# Designing a nanobody against a Moorella DUF6431 protein

The target was a DUF6431 domain-containing protein from Moorella.

Target sequence: MQLIFYTTVSPEEYCRQGKNFPFPKLDYCPNCRIKVPPQKHGFFDRNAITADFSGRILIRRYYCQYCHTTFSYLPSFCLPHFQYWLE

Starting nanobody, numbered sequentially along the chain: QVQLVESGGGSVQPGGSLRLSCVVSGYSISNLNNGWFRQVPGKGLEWVSGIRYRDGGTYYADSVKGRFTISQDNAKNTVYLQMNSLKPEDTAMYYCAALRRYRGYDYYEHYWGKGTQVTVSS

Predicted complex (target, then binder):
Amino acid sequence: MQLIFYTTVSPEEYCRQGKNFPFPKLDYCPNCRIKVPPQKHGFFDRNAITADFSGRILIRRYYCQYCHTTFSYLPSFCLPHFQYWLE
Amino acid sequence: QVQLVESGGGSVQPGGSLRLSCVVSGYSISNLNNGWFRQVPGKGLEWVSGIRYRDGGTYYADSVKGRFTISQDNAKNTVYLQMNSLKPEDTAMYYCAALRRYRGYDYYEHYWGKGTQVTVSS
């Protein structure tokens, strides 16, 4: 399972800010649906290859202490043609 | 929990056809935006086709338009991709995907299958 946040920030700018990126606040667990903010669970890096960007990006992770699930919190530029999915 | 299971991949000669299936459990596909992506190793993820639940519209990447047809069967909770006139460049791992909006516009839940391999070669 992944959770995606919408952003207009470019991949280059996202990478430049690194761990200081102002991630949108998350107020629920997408697995168990409890309305308690999950705990920050570090980062992992991965390759991101898009039409206009190739490089490594940091992905925020969260942990839900109620259902013991970890999940990734991805910027919307990681999903090609994301705008088709918003409508 | 939402789960997606793809099937129907395999090896086929150029000009052949395959039909991919994606069985969804844990949520109704009529409330999801459903689609297909593909990936060749060393290249980025490529969007192939999608169905938006809002208007039921079907959409295709230019590289597959006229050859591929996406459909879904709400009673079986299954999404299909009919692939005709297959070419060697269609060789890839194909992923079923679904997107659900939750809690307004800032949060989107994205679900993936593990993929099914399609190989088109002589």
């Amino acid at each position: 399972m992944q959770l995606i946040f919408y952003t207009t920030v470019s991949p280059e700018e996202y990478c430049r800010q690194g761990k200081n990126f102002p991630f949108p606040k998350l107020d629920y667990c997408p697995n168990c649906r409890i309305k308690v903010p999950p705990q920050k669970h570090g980062f992992f890096d991965r390759n991101a290859i898009t039409a206009d960007f190739s490089g490594r990006i940091l992905i925020r992770r969260y942990y839900c202490q109620y259902c013991h699930t970890t999940f990734s919190y991805l910027p919307s530029f990681c999903l090609p043609h994301f705008q088709y999915w918003l409508e | 929990q939402v789960q997606l299971v793809e099937s129907g991949g395999g090896s086929v000669q150029p000009g052949g056809s395959l039909r991919l299936s994606c069985v969804v459990s844990g949520y109704s596909i009529s409330n999801l935006n459903n689609g297909w992506f593909r990936q060749v190793p060393g290249k980025g993820l490529e969007w192939v086709s999608g169905i938006r639940y809002r208007d039921g519209g079907t959409y295709y990447a230019d590289s597959v338009k006229g050859r591929f047809t996406i459909s879904q069967d709400n009673a079986k909770n299954t999404v299909y991709l009919q692939m005709n006139s297959l070419k060697p460049e269609d060789t890839a791992m194909y992923y079923c995907a679904a997107l659900r909006r939750y809690r307004g516009y800032d949060y989107y839940e994205h679900y993936w299958g593990k993929g099914t391999q399609v190989t088109v070669s002589s």

All structures and binding effects here are model predictions, so experiments might show something different.

## 1. N33→K

The first swap replaced N33, in the binder's CDR1, with lysine. The starting design could not be placed reliably on the target, so N33 had no known partners. Against the target, the N33→K design was predicted to perform on par with the starting sequence, which remained the current lead. K33 lay against target W85 and hydrogen-bonded to the backbone of target W85 and L86. Lysine's long chain and terminal amine suit such contacts, but they brought no evident gain.

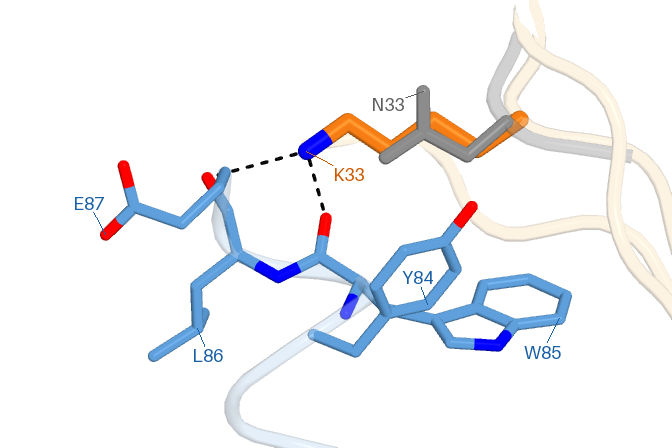
N33→K near target Y84, W85, L86 and E87, with the old side chain in gray, the new one in orange and the target in blue. The close-ups each come from a single predicted structure, whose polar contacts are dashed; the description keeps to bonds found in a majority of the models.

## 2. R103→Q and D106→Y

This design replaced two charged CDR3 residues, R103 with glutamine and D106 with tyrosine. Neither had assignable contacts in the starting design. In the model, affinity probably rose above that of the current lead, and both swaps were carried forward. Q103 found no consistent partner, while Y106 grazed target I4, F5 and Y6. Removing charges may have made the loop easier to settle against this largely nonpolar stretch, although neither swap could be credited alone.

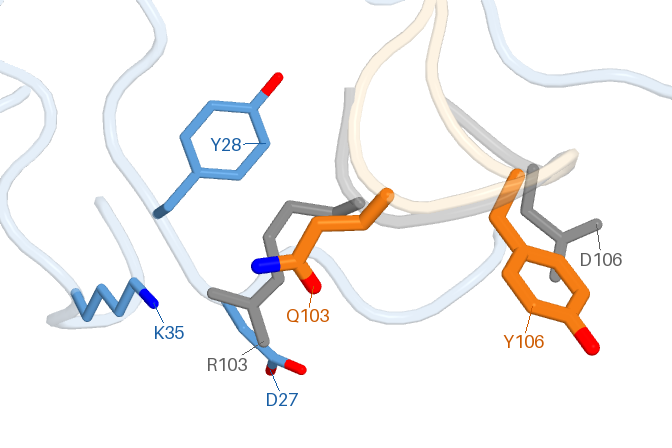
R103→Q and D106→Y, shown with target D27, Y28 and K35.

## 3. Y105→L

Y105 of CDR3, which only brushed target Y6, became leucine. In silico, affinity declined sharply relative to the current lead, and the swap was dropped. The design no longer had a dependable binding position. So faint a contact did not explain the loss, but the aromatic ring may have supported the shape of CDR3.

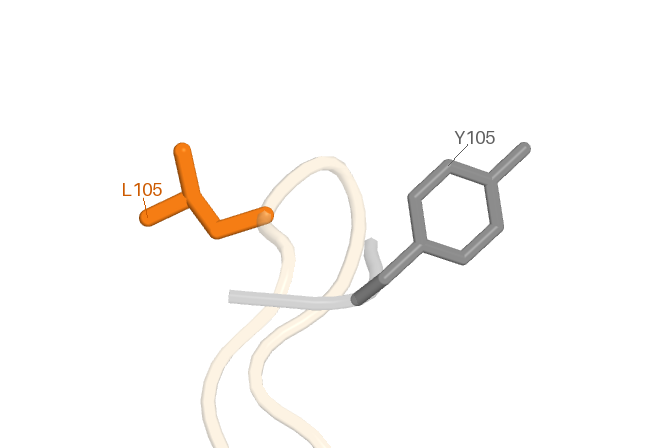
Y105→L laid onto the earlier design's pose, with no target residue close enough to be drawn.

## 4. N34→S and A98→T

N34 in CDR1 became serine, and A98 at the base of CDR3 became threonine. Both original residues made only glancing contact with target W85. The predicted effect on binding was essentially nothing, so the current lead stood. S34 and T98 touched W85 just as lightly, suggesting that these positions lay at the margin of its pocket and tolerated small side chains.

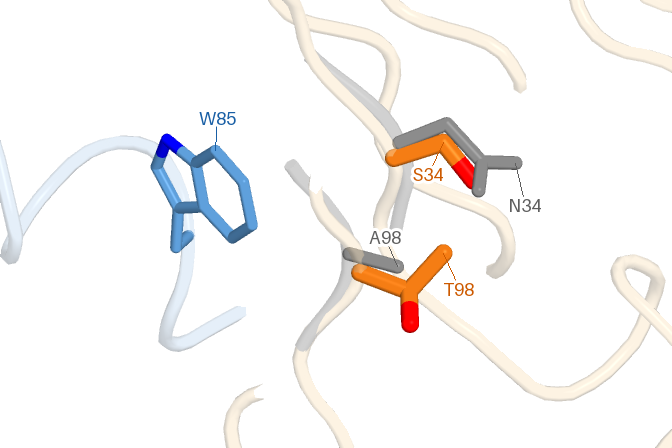
N34→S and A98→T beside target W85.

## 5. Y102→M

Y102 of CDR3 rested against Y28, in a target loop. With methionine in its place, computed affinity held steady, and the current lead was kept. M102 also rested against Y28, so a flexible nonpolar chain apparently sufficed for this contact. Elsewhere, binder Y106 gained a backbone hydrogen bond with target Y6, while binder L45 lost contact with target P80.

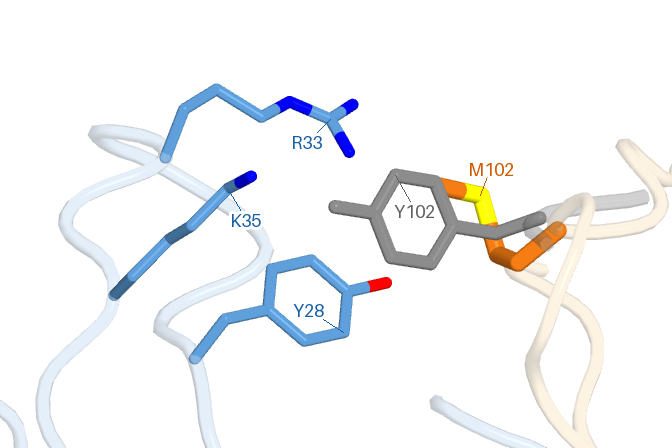
Y102→M, shown with target Y28, R33 and K35.

## 6. R101→Y

R101 of CDR3 hydrogen-bonded to the backbone of target L86, at the end of a short helix. It was exchanged for tyrosine. The prediction for this design was greatly weakened binding relative to the current lead, and it was set aside. No reliable arrangement of the complex remained. Arginine can donate hydrogen bonds to the exposed carbonyls at a helix end, and a rigid, uncharged ring probably could not take over that role.

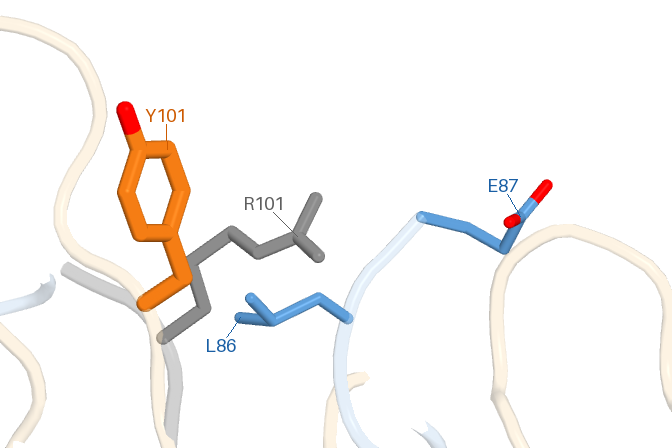
R101→Y near target L86 and E87.

## 7. R101→L

The same arginine, with its bond to the target L86 backbone, was next changed to leucine. Against the target, this design was predicted to perform far worse than the current lead and was discarded. Again the binder could not be placed with confidence. The aromatic and aliphatic results together suggested that the position needed arginine's reach, charge or hydrogen bonding, particularly with the acidic target E87 nearby.

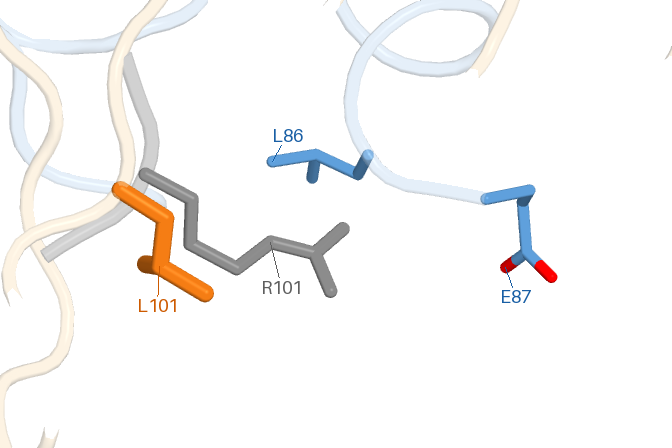
R101→L near target L86 and E87.

## 8. H110→L

H110, late in CDR3, became leucine. The histidine had hydrogen-bonded to target Q2 through both backbone and side chain, and had lain against target I4 and L79. Modelled affinity probably rose, and this design became the current lead. L110 kept the backbone bond and nestled against Q2, I4 and L79, while binder Q1 gained a hydrogen bond to target N31. A compact nonpolar side chain seemed to suit the two aliphatic neighbors well enough to outweigh the lost polar bond.

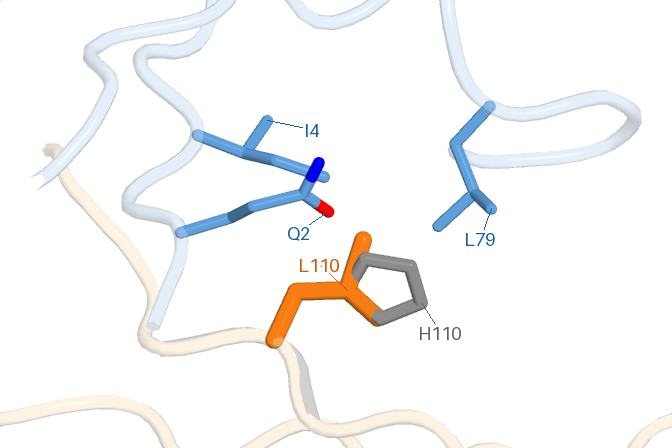
H110→L among target Q2, I4 and L79.

## 9. L110→Y

L110, backbone-bonded to target Q2 and in contact with target Q2, I4 and L79, was then replaced by tyrosine. In silico, affinity declined relative to the current lead, so leucine stayed. Y110 retained the same partners, and binder R52 gained contact with target Y84. However, binder W112 lost both its hydrogen bond to target Q2 and its contact with target L79. The larger ring may have crowded this framework neighbor out of place.

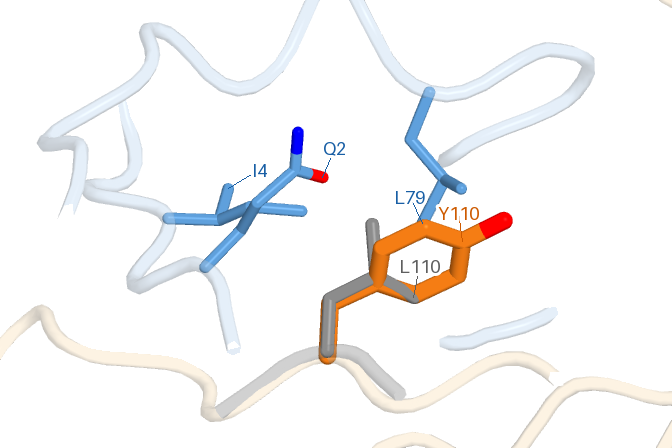
L110→Y among target Q2, I4 and L79.

## 10. L99→E

L99 of CDR3, which pressed against F82 and W85 of the target helix, became glutamate. The expected effect was to reduce binding, and the current lead was retained. E99 still met both rings, but burying a carboxylate among aromatic groups probably cost favorable interactions with water. Binder F37 and W47 also lost contact with target P80, although F37 picked up target F82, and the bond from binder Q1 to target N31 disappeared.

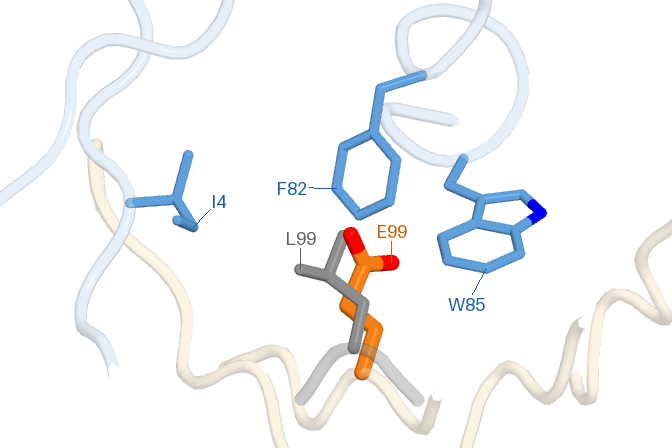
L99→E, shown with target I4, F82 and W85.

## 11. Y107→A

Y107 of CDR3 lay against target K25, L26, Y28 and Y73. When it was trimmed to alanine, predicted affinity rose greatly, and the design became the current lead. A107 only skimmed target I4, F5 and Y73, but its neighbors shifted. Binder Y102 gained contacts with target L3 and L26, and binder A97 with target W85, while binder L110 moved off target I4 and L79.

The bulky tyrosine had probably kept the rest of CDR3 from seating closely. A residue can make many contacts and still occupy space that its neighbors would use better.

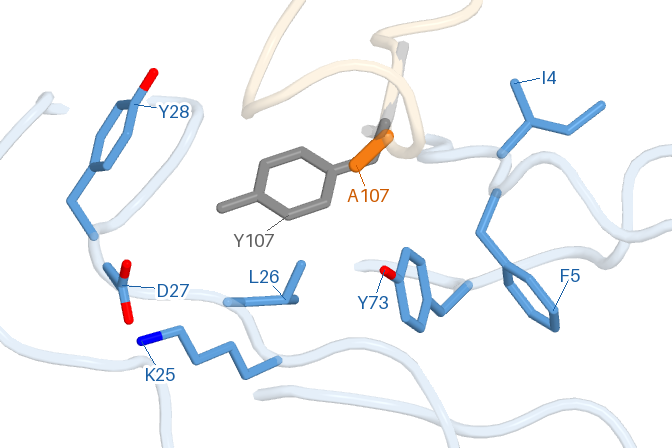
Y107→A, shown with target I4, F5, K25, L26, Y28 and Y73.

## 12. Y102→M

Methionine was tried at binder position 102 on the A107 background. Y102 now touched target L3, L26, Y28 and P30, and formed hydrogen bonds with target Y28. The model indicated weakened binding relative to the current lead, and the swap was not kept. M102 preserved the nonpolar contacts but not the hydrogen bonds, and binder Q103 lost its bonds to target K25 and D27. New contacts farther along CDR3, with target M1 and Q2, evidently did not compensate. A swap that was neutral in design 5 had become costly, perhaps because the loop now fitted more closely.

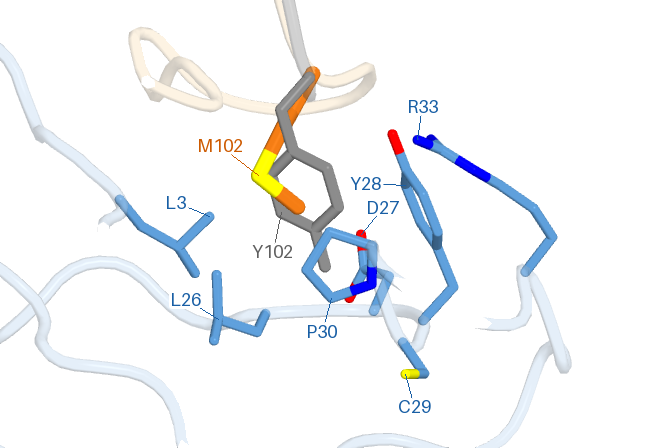
Y102→M, shown with target L3, L26, Y28 and P30.

## 13. Y102→H

Binder Y102, with the same contacts to target L3, L26, Y28 and P30, was changed to histidine. Against the target, this design was predicted to perform worse than the current lead and was passed over. H102 touched only Y28. Binder Q103 lost a bond to target D27, and binder Y106 lost its hold on target P24 and K25, though binder L110 regained target I4. The smaller, more polar ring may have unsettled the surrounding loop.

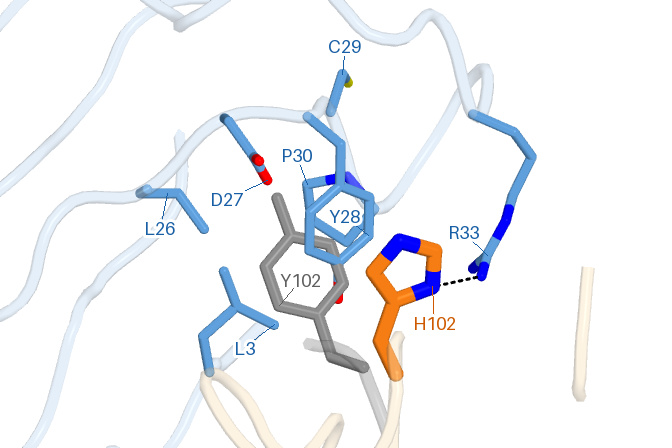
Y102→H, shown with target L3, L26, Y28 and P30.

## 14. Y102→F and L110→N

This design removed the hydroxyl from binder Y102, which was hydrogen-bonded to target Y28. It also put asparagine in place of binder L110, now held by its backbone bond to target Q2. Computed affinity probably sank below that of the current lead, and neither swap was adopted. F102 kept target L3, Y28 and P30 but lost L26 and the hydrogen bonds. N110 kept the backbone bond and touched target I4. Among other shifts, binder R52 and A97 left target W85, and binder L99 left target F82. Either the missing hydroxyl or a polar amide beside I4 could have been responsible.

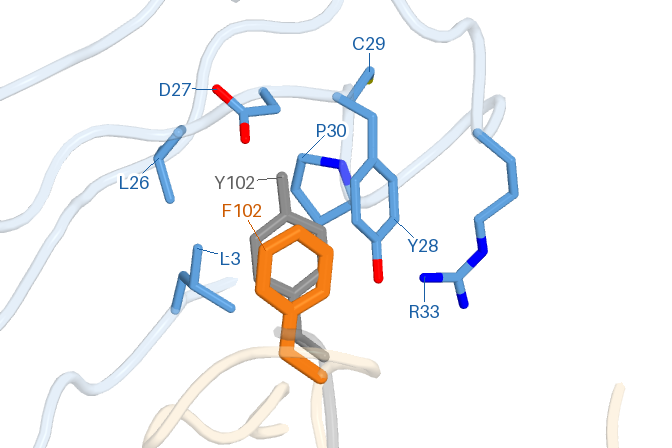
Y102→F, shown with target L3, L26, Y28 and P30.

## 15. G35→V and Y106→Q

G35 in CDR1, which scarcely reached target W85, became valine, and Y106 in CDR3 became glutamine. The tyrosine had lain against target P24 and bonded to the backbone of target Y6 and K25. In silico, affinity was on par with the current lead, which stayed in place. V35 met W85 more fully, as did binder W47, while binder N33 and A97 lost it. Q106 kept only the backbone bond to Y6, which needs no particular side chain. Both swaps may have been harmless, or a gain may have masked a loss.

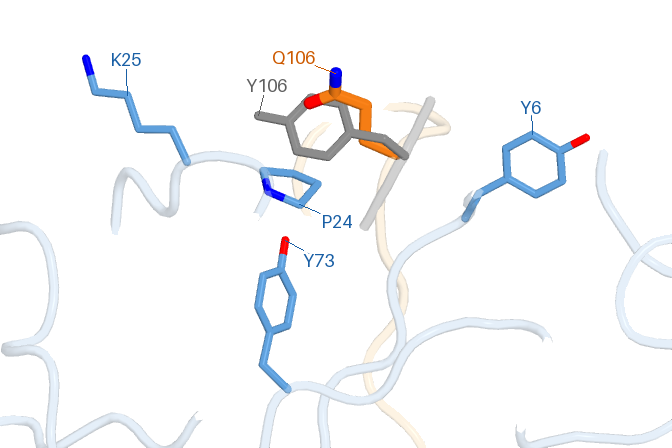
Y106→Q, shown with target Y6, P24, K25 and Y73.

## 16. Y102→A

Binder Y102 was cut back to alanine, removing the ring that spanned target L3, L26, Y28 and P30. The predicted effect on binding was essentially nothing, and the current lead was unchanged. A102 touched only Y28, and binder E109 gained a hydrogen bond to that residue. The new bond may have compensated, but the contacts did not fully explain why alanine was tolerated when methionine and histidine were not. Tyrosine was therefore compatible with this site without being essential.

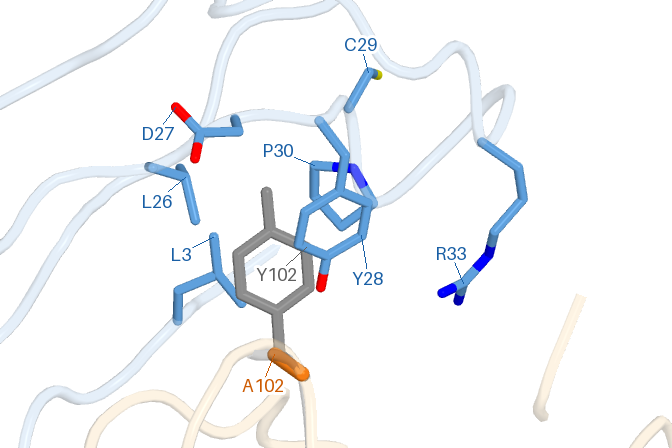
Y102→A, shown with target L3, L26, Y28 and P30.

## The resulting nanobody

Design 11 was the best overall, carrying R103→Q, D106→Y, Y107→A and H110→L. It had a confidently modelled interface and was predicted to bind far better than the starting design.

Final sequence: QVQLVESGGGSVQPGGSLRLSCVVSGYSISNLNNGWFRQVPGKGLEWVSGIRYRDGGTYYADSVKGRFTISQDNAKNTVYLQMNSLKPEDTAMYYCAALRRYQGYYAYELYWGKGTQVTVSS

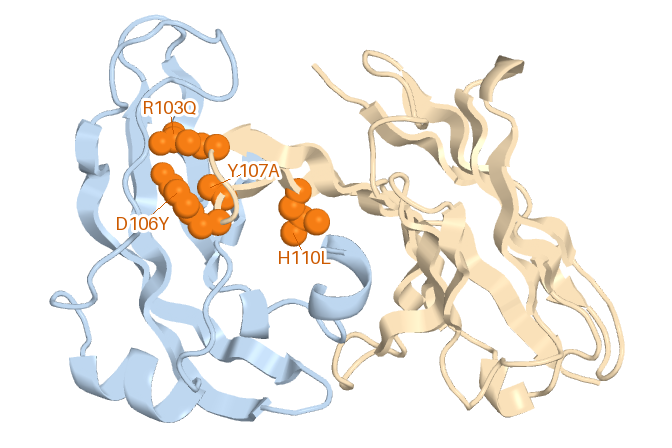
The whole final complex, with the target in pale blue, the binder in pale orange and the side chains that differ from the start as orange spheres.

## What this target wants from a binder

The predictions favored a CDR3 that ran alongside the target's N-terminal strand. Binder positions 106, 108 and 110 made backbone hydrogen bonds with target Y6, I4 and Q2, and binder W112 added a bond to Q2. A small side chain at 107 gave the largest predicted gain, and leucine did better at 110 than histidine or tyrosine.

The target's C-terminal region, from L79 to L86, was matched by mainly nonpolar and aromatic partners. Binder F37, W47, Y59, A97, L99, Y108 and W112 covered it, with N33 and R52 also meeting target W85. Of these positions, only 33 and 99 were varied, and 99 favored leucine over glutamate.

The target loop from P24 to R33 took a mixture of nonpolar and polar contacts. Binder Y102 lay across it, Q103 hydrogen-bonded to target K25 and D27, and E109 formed a salt bridge with target R33. Binder R100 sat near that same positive charge, a possible liability that went untested.

The predictions argued against bulk at binder position 107, a large ring at 110, a negative charge at 99, and methionine or histidine at 102 once A107 was present. They also favored keeping binder R101 and Y105. Neither was a prominent contact in the final complex, yet every replacement tried in an earlier lead greatly weakened predicted binding.